An aspartate on a loop of the target, a gammaproteobacterial CENP-V/GFA domain-containing protein, sits amid light-chain side chains in this antibody Fv design. All structures and binding outcomes here are predictions from a modelled interface, not measurements.

Target: MIEVSCHCGNIKITVPATTETVTSCNCSACSKYASLWAYFSPTEVTINAAKDAISSYCWGYKTLEFHHCNNCGCLTHYTPTKIGNQNRMAVNFRLVNPNIIRSLRTRCVDGAADTWVEIKP

Starting Fv: VH: QVQLVQSGAEVKKPGSSVKVSCKASGYNFNTYVISWVRQAPGQGLEYLGYINLYEDIKNYNDKFKGRVTITADKSTSTAYMELSSLRSEDTAVYYCARLPDSDGKGRSDVWGQGTMVTVSS VL: DVVMTQSPLSLPVTLGQPASISCRSSQSVLDPFNANSLYWFQQRPGQSPRRLIYKAFNRDSGVPDRFSGSGSGTDFTLKISRVEAEDVGVYYCMQSFQAPLTFGQGTKLEIK

HC and LC mark the binder's heavy and light chains; unprefixed residues are the target's. Numbering is sequential along each chain. Each candidate edits the template, the best design so far.

## Candidate 1

Given HC Pro100→Leu/LC Asn58→Phe, the model expects improved binding, and both edits are kept. In CDR-H3, proline grazes Asp114, whereas leucine brushes Ala113 and Thr115. In CDR-L2, phenylalanine just reaches Tyr61, where asparagine has no steady contact. Added nonpolar surface may help, but neither edit is isolated.

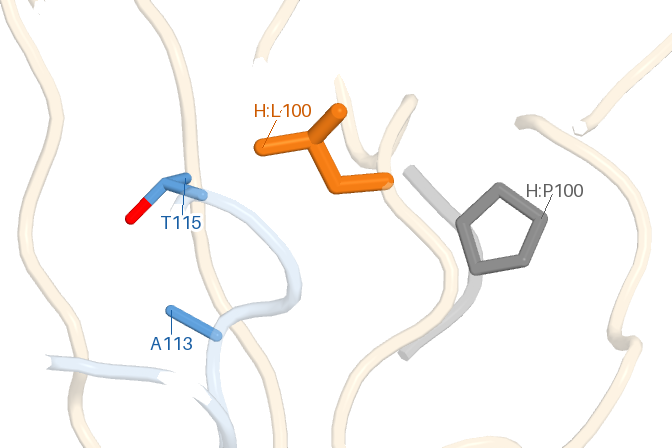
HC Pro100→Leu near Ala113 and Thr115, with the old binder overlaid on the new pose (old side chain gray, new orange, target blue). Here and below, any dashes link polar atoms that lie close in one sampled model; some don't hold up in repeat predictions, and the text doesn't count them.

## Candidate 2

The LC Phe97→Val variant gains predicted affinity and becomes the template. This CDR-L3 position trades packing against Trp116 for light contact with Thr115 and Trp116. The smaller side chain may let its neighbours settle, since LC Asn34 recovers a backbone hydrogen bond with Asn85.

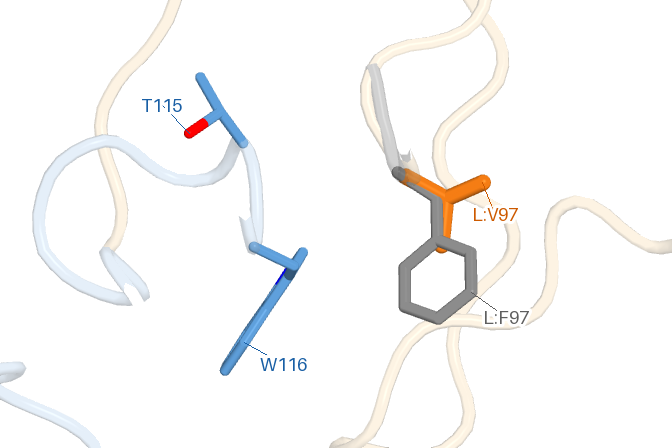
LC Phe97→Val beside Thr115 and Trp116.

## Candidate 3

The LC Phe57→Leu/LC Leu101→Gln pair boosts modelled affinity and is carried forward. The CDR-L2 leucine grazes Ile83, which phenylalanine misses, while the CDR-L3 glutamine loosens contact with Thr115. The benefit may be indirect: HC Asp101 adds a hydrogen bond to Tyr61, and HC Asp103 bonds to the Ser28 backbone.

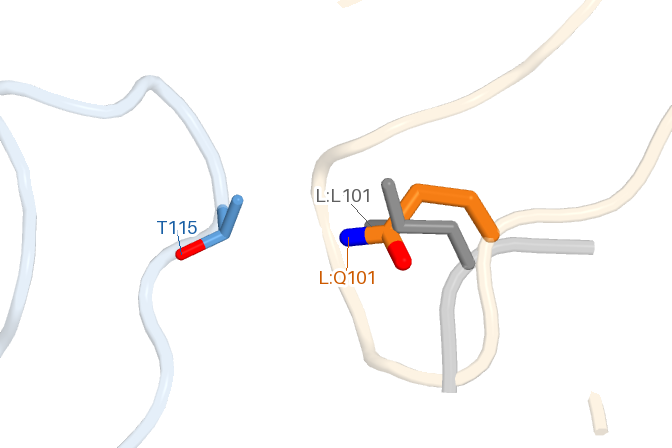
LC Leu101→Gln next to Thr115.

## Candidate 4

With LC Lys55→Val/LC Phe58→Tyr, expected binding is greatly diminished, so the template stands. Valine still lies against Tyr61 but cannot replace lysine's salt bridge to Asp114. That loss probably outweighs tyrosine's new hydrogen bond to the Tyr61 backbone and its contact with Ile83, though the edits are not separated.

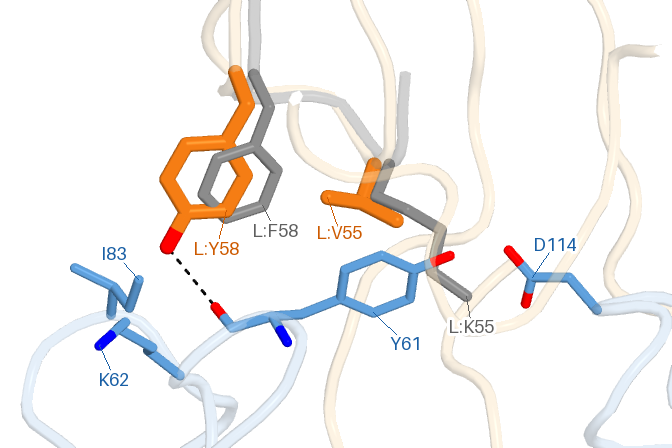
LC Lys55→Val/LC Phe58→Tyr among Tyr61, Lys62, Ile83 and Asp114.

## Candidate 5

The LC Asn34→Gln/LC Ser96→Gly variant loses much predicted affinity and is dropped. In CDR-L1, the longer glutamine reaches Leu64 and Gly84 but gives up asparagine's side-chain hydrogen bonds to Asn85 and Arg88. Glycine removes the CDR-L3 hydroxyl that bonds to the Asp114 backbone. Either loss could matter.

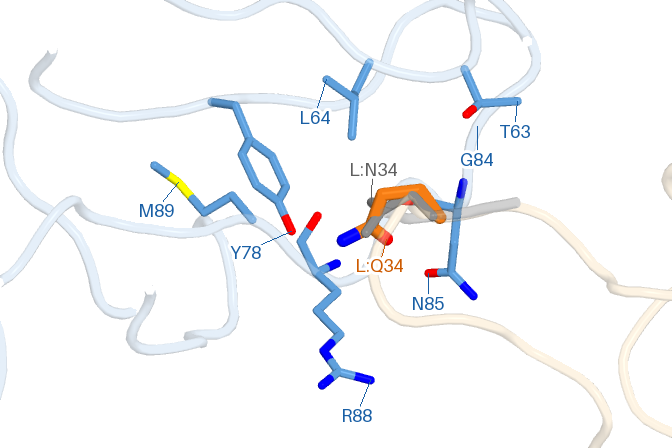
LC Asn34→Gln with Leu64, Gly84, Asn85 and Arg88.

## Candidate 6

The HC Asp101→Tyr/LC Asn34→Leu pair leaves computed affinity about level, and the template stays. Leucine swaps asparagine's side-chain hydrogen bonds for nonpolar contact with Leu64, Tyr78 and Pro80, which may compensate. Tyrosine holds Tyr61 only through its backbone, and the two edits could be offsetting each other.

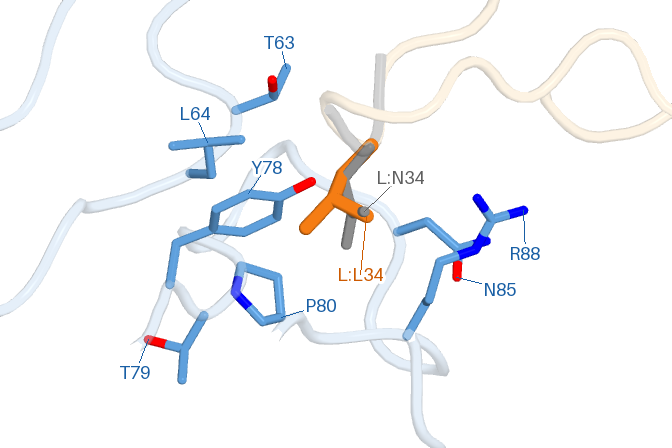
LC Asn34→Leu among Leu64, Tyr78, Pro80 and Arg88.

## Candidate 7

Given HC Leu100→Lys/LC Asn34→Gln, the model expects far weaker binding, and neither edit is kept. Lysine presses against Ala112 and Asp114 on a loop that leucine only skims, and neighbouring HC Asp101 loses its hydrogen bonds to Tyr61. Glutamine retains a bond to the Arg88 backbone but none to Asn85. It is suspect after two large drops, though never tested alone.

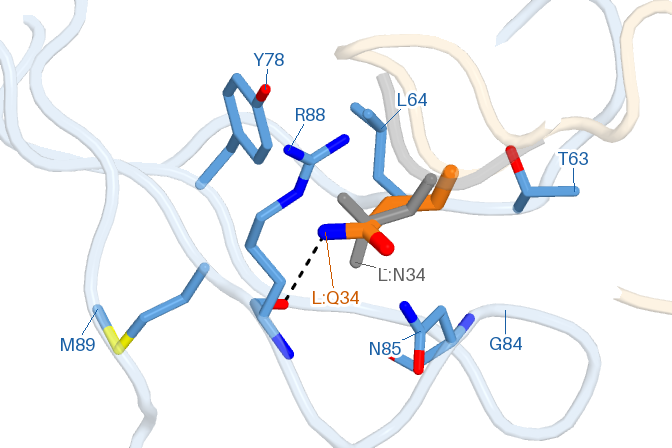
LC Asn34→Gln beside Leu64, Asn85 and Arg88.

## Candidate 8

The HC Gly104→Ser/LC Ser96→Lys variant suffers a large loss of predicted affinity and is discarded. Lysine forfeits serine's bond to the Asp114 backbone without forming a salt bridge, so a nearby opposite charge seems insufficient. In CDR-H3, the new serine loses glycine's faint contact with Gly60 and Tyr61.

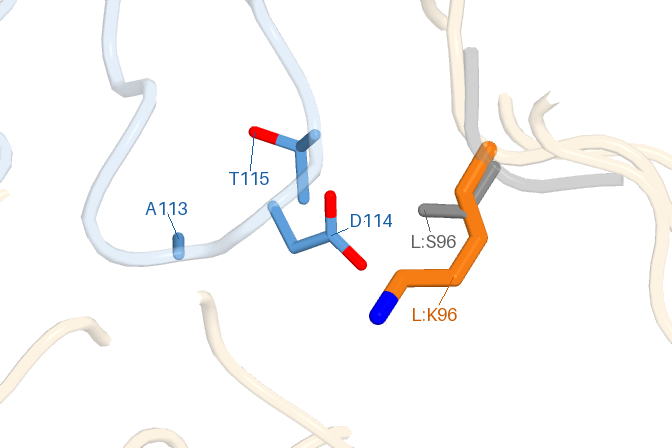
LC Ser96→Lys near Ala113, Asp114 and Thr115.

## Candidate 9

The LC Asn34→Ile edit severely compromises modelled affinity, so asparagine stays. Isoleucine meets Tyr78, Pro80 and Gly84 but cannot make side-chain hydrogen bonds to Asn85 and Arg88. Leucine also lacks those bonds yet is tolerated in its pairing, so isoleucine's branching near the backbone may contribute.

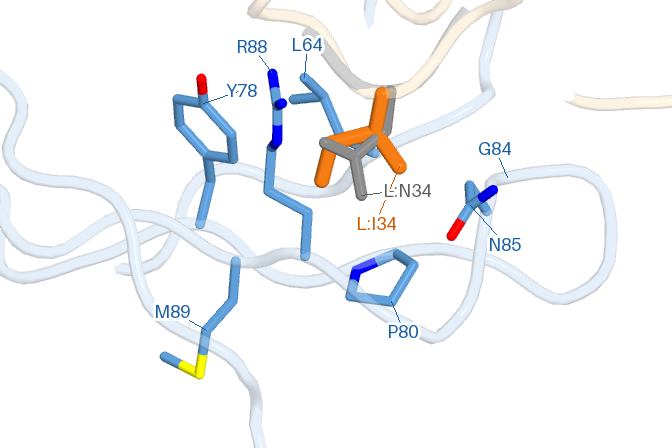
LC Asn34→Ile with Tyr78, Pro80, Gly84, Asn85 and Arg88.

## Candidate 10

With HC Asp103→Val/LC Tyr39→Asn, expected binding is diminished, and the template holds. Aspartate hydrogen-bonds to Ser28 and, through its backbone, to Ala112; valine merely brushes Trp59. In CDR-L1, asparagine appears too short to replace tyrosine's bond to Asp114. Both edits remove polar contacts, so blame cannot be assigned.

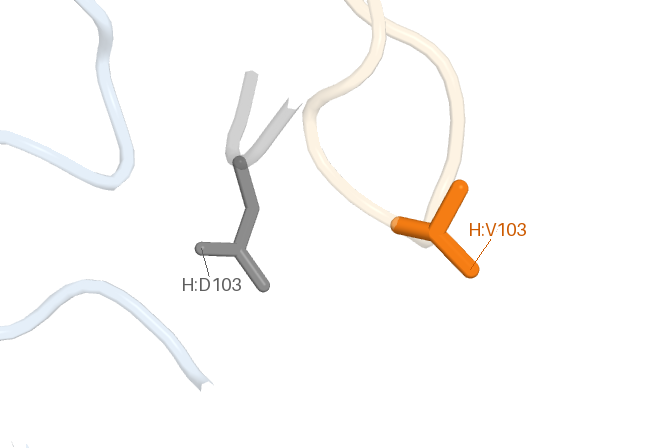
HC Asp103→Val, with the old binder overlaid on the new pose and no target residue close enough to draw.

## Candidate 11

The LC Pro32→Gly/LC Lys55→His variant loses predicted affinity and is set aside. Glycine preserves the backbone bond to Tyr78 but loses proline's fit against the target's Tyr39 and Trp116. Histidine reduces the Asp114 salt bridge to a hydrogen bond. A looser CDR-L1 and weaker charge pairing are both plausible causes.

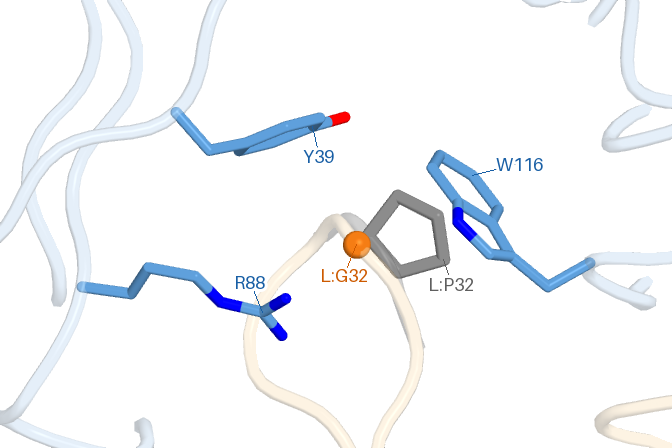
LC Pro32→Gly near the target's Tyr39, Arg88 and Trp116.

## Candidate 12

The HC Glu55→Phe/LC Ala99→Ser pair boosts computed affinity and joins the template. In CDR-H2, phenylalanine rests against Asn26 without glutamate's hydrogen bond. In CDR-L3, serine skims Val117, where alanine also grazes Thr115. These contacts do not explain the gain.

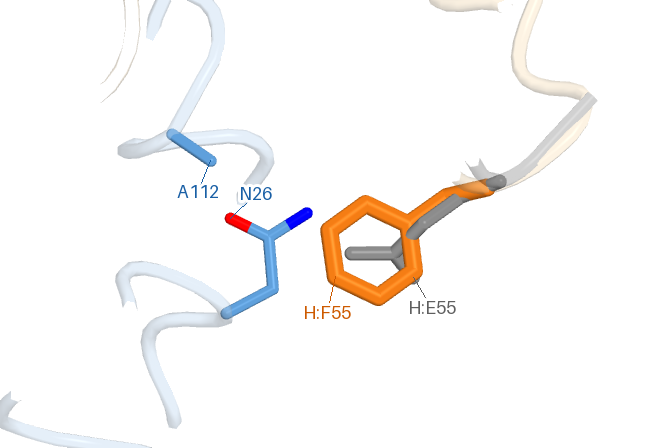
HC Glu55→Phe beside Asn26 and Ala112.

## Candidate 13

Given LC Pro32→Ile, the model expects essentially unaltered binding, and proline stays. Isoleucine preserves the contacts with the target's Tyr39, Tyr78 and Trp116 and adds Thr23. Nonpolar bulk may therefore matter more here than proline's ring.

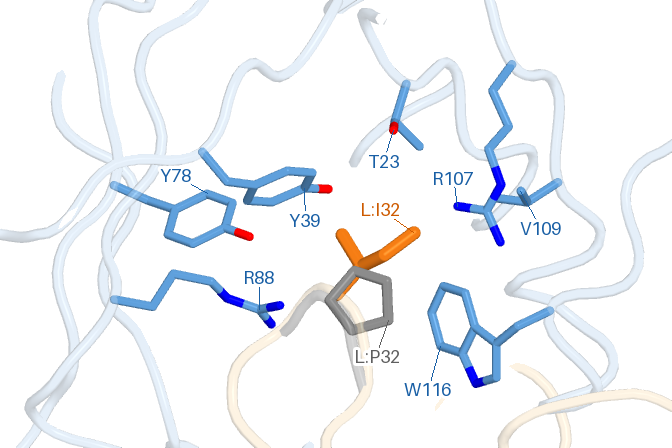
LC Pro32→Ile among the target's Thr23, Tyr39, Tyr78 and Trp116.

## Candidate 14

The HC Asp101→Glu/LC Phe58→Asn variant loses modelled affinity and is not kept. Glutamate retains only the backbone bond to Tyr61, suggesting that matching aspartate's charge does not reproduce its fit. The return to asparagine also removes phenylalanine's contacts with Tyr61 and Ile83, so either edit could be responsible.

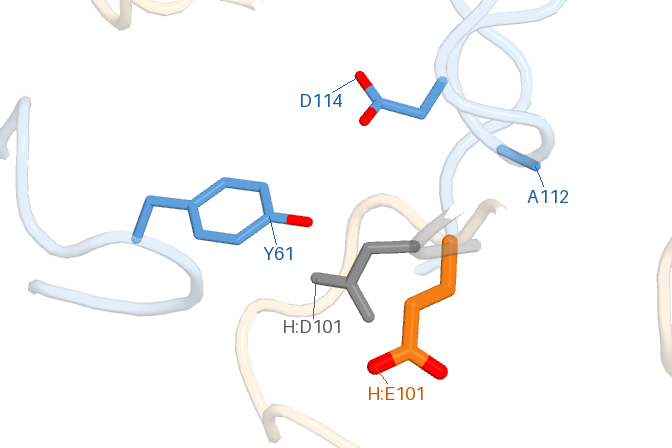
HC Asp101→Glu with Tyr61, Ala112 and Asp114.

## Candidate 15

The LC Phe33→Trp edit roughly spares predicted affinity, leaving the template unchanged. This CDR-L1 phenylalanine nestles among Cys25, Cys27, Cys30, Leu64, Tyr78 and Trp116. Tryptophan keeps Cys27, Trp116 and the backbone bond to Thr63, and its new contact with Tyr61 may offset what it loses.

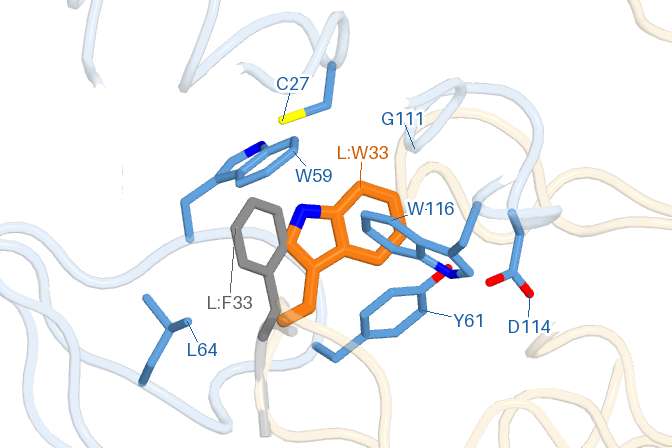
LC Phe33→Trp near Cys27, Tyr61, Leu64 and Trp116.

## Candidate 16

With HC Leu100→Gly/LC Phe33→Lys, expected binding is diminished, and both edits are dropped. Lysine keeps Cys27, Trp116 and the Thr63 bond, but probably suits this nonpolar pocket less than a ring does. Glycine abandons leucine's light contacts around Asp114 and may loosen CDR-H3, as HC Asp101 lets go of Tyr61.

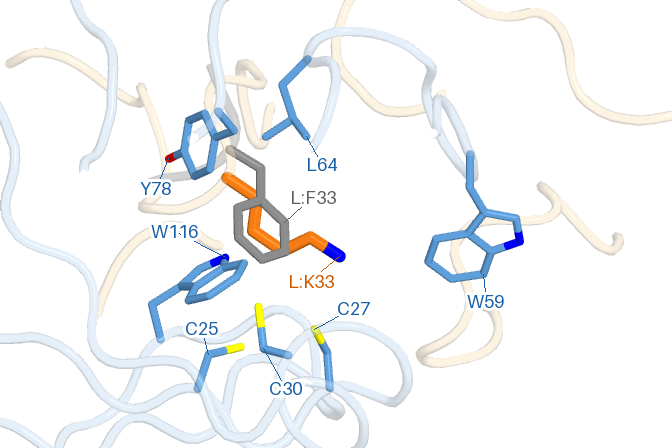
LC Phe33→Lys among Cys25, Cys27, Cys30, Leu64, Tyr78 and Trp116.

## What the target wants

Candidate 12 is the overall best, with far better predicted binding than the start and a moderately confident modelled interface. It carries HC Glu55→Phe/HC Pro100→Leu and LC Phe57→Leu/LC Asn58→Phe/LC Phe97→Val/LC Ala99→Ser/LC Leu101→Gln.

Final Fv: VH: QVQLVQSGAEVKKPGSSVKVSCKASGYNFNTYVISWVRQAPGQGLEYLGYINLYFDIKNYNDKFKGRVTITADKSTSTAYMELSSLRSEDTAVYYCARLLDSDGKGRSDVWGQGTMVTVSS VL: DVVMTQSPLSLPVTLGQPASISCRSSQSVLDPFNANSLYWFQQRPGQSPRRLIYKALFRDSGVPDRFSGSGSGTDFTLKISRVEAEDVGVYYCMQSVQSPQTFGQGTKLEIK

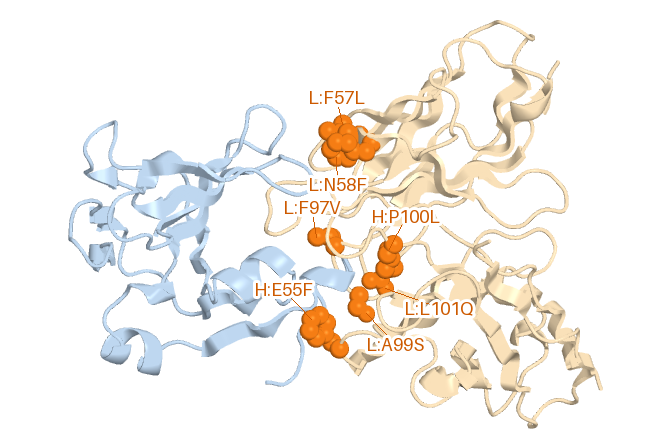
The final complex, with the target pale blue, the binder pale orange and side chains changed from the start as orange spheres.

The predictions favor polar partners around Asp114: LC Lys55 for the salt bridge, and the hydroxyls of LC Tyr39 and LC Ser96 for hydrogen bonds. In CDR-L1 they favor nonpolar bulk at LC 32, an aromatic ring at LC 33, and asparagine at LC 34 facing Asn85 and Arg88. Tyr61 is well served by LC Phe58 and HC Asp101, and Ser28 by HC Asp103. Beside Trp116, valine is preferred to phenylalanine at LC 97. HC Tyr50 and HC Asn52 bond to Asp110 but are untested.

The clearest thing to avoid is isoleucine at LC 34. On the less certain evidence of paired edits, the predictions also disfavor glutamine there, glycine at LC 32, lysine at LC 33, and stripping Asp114 of its partners.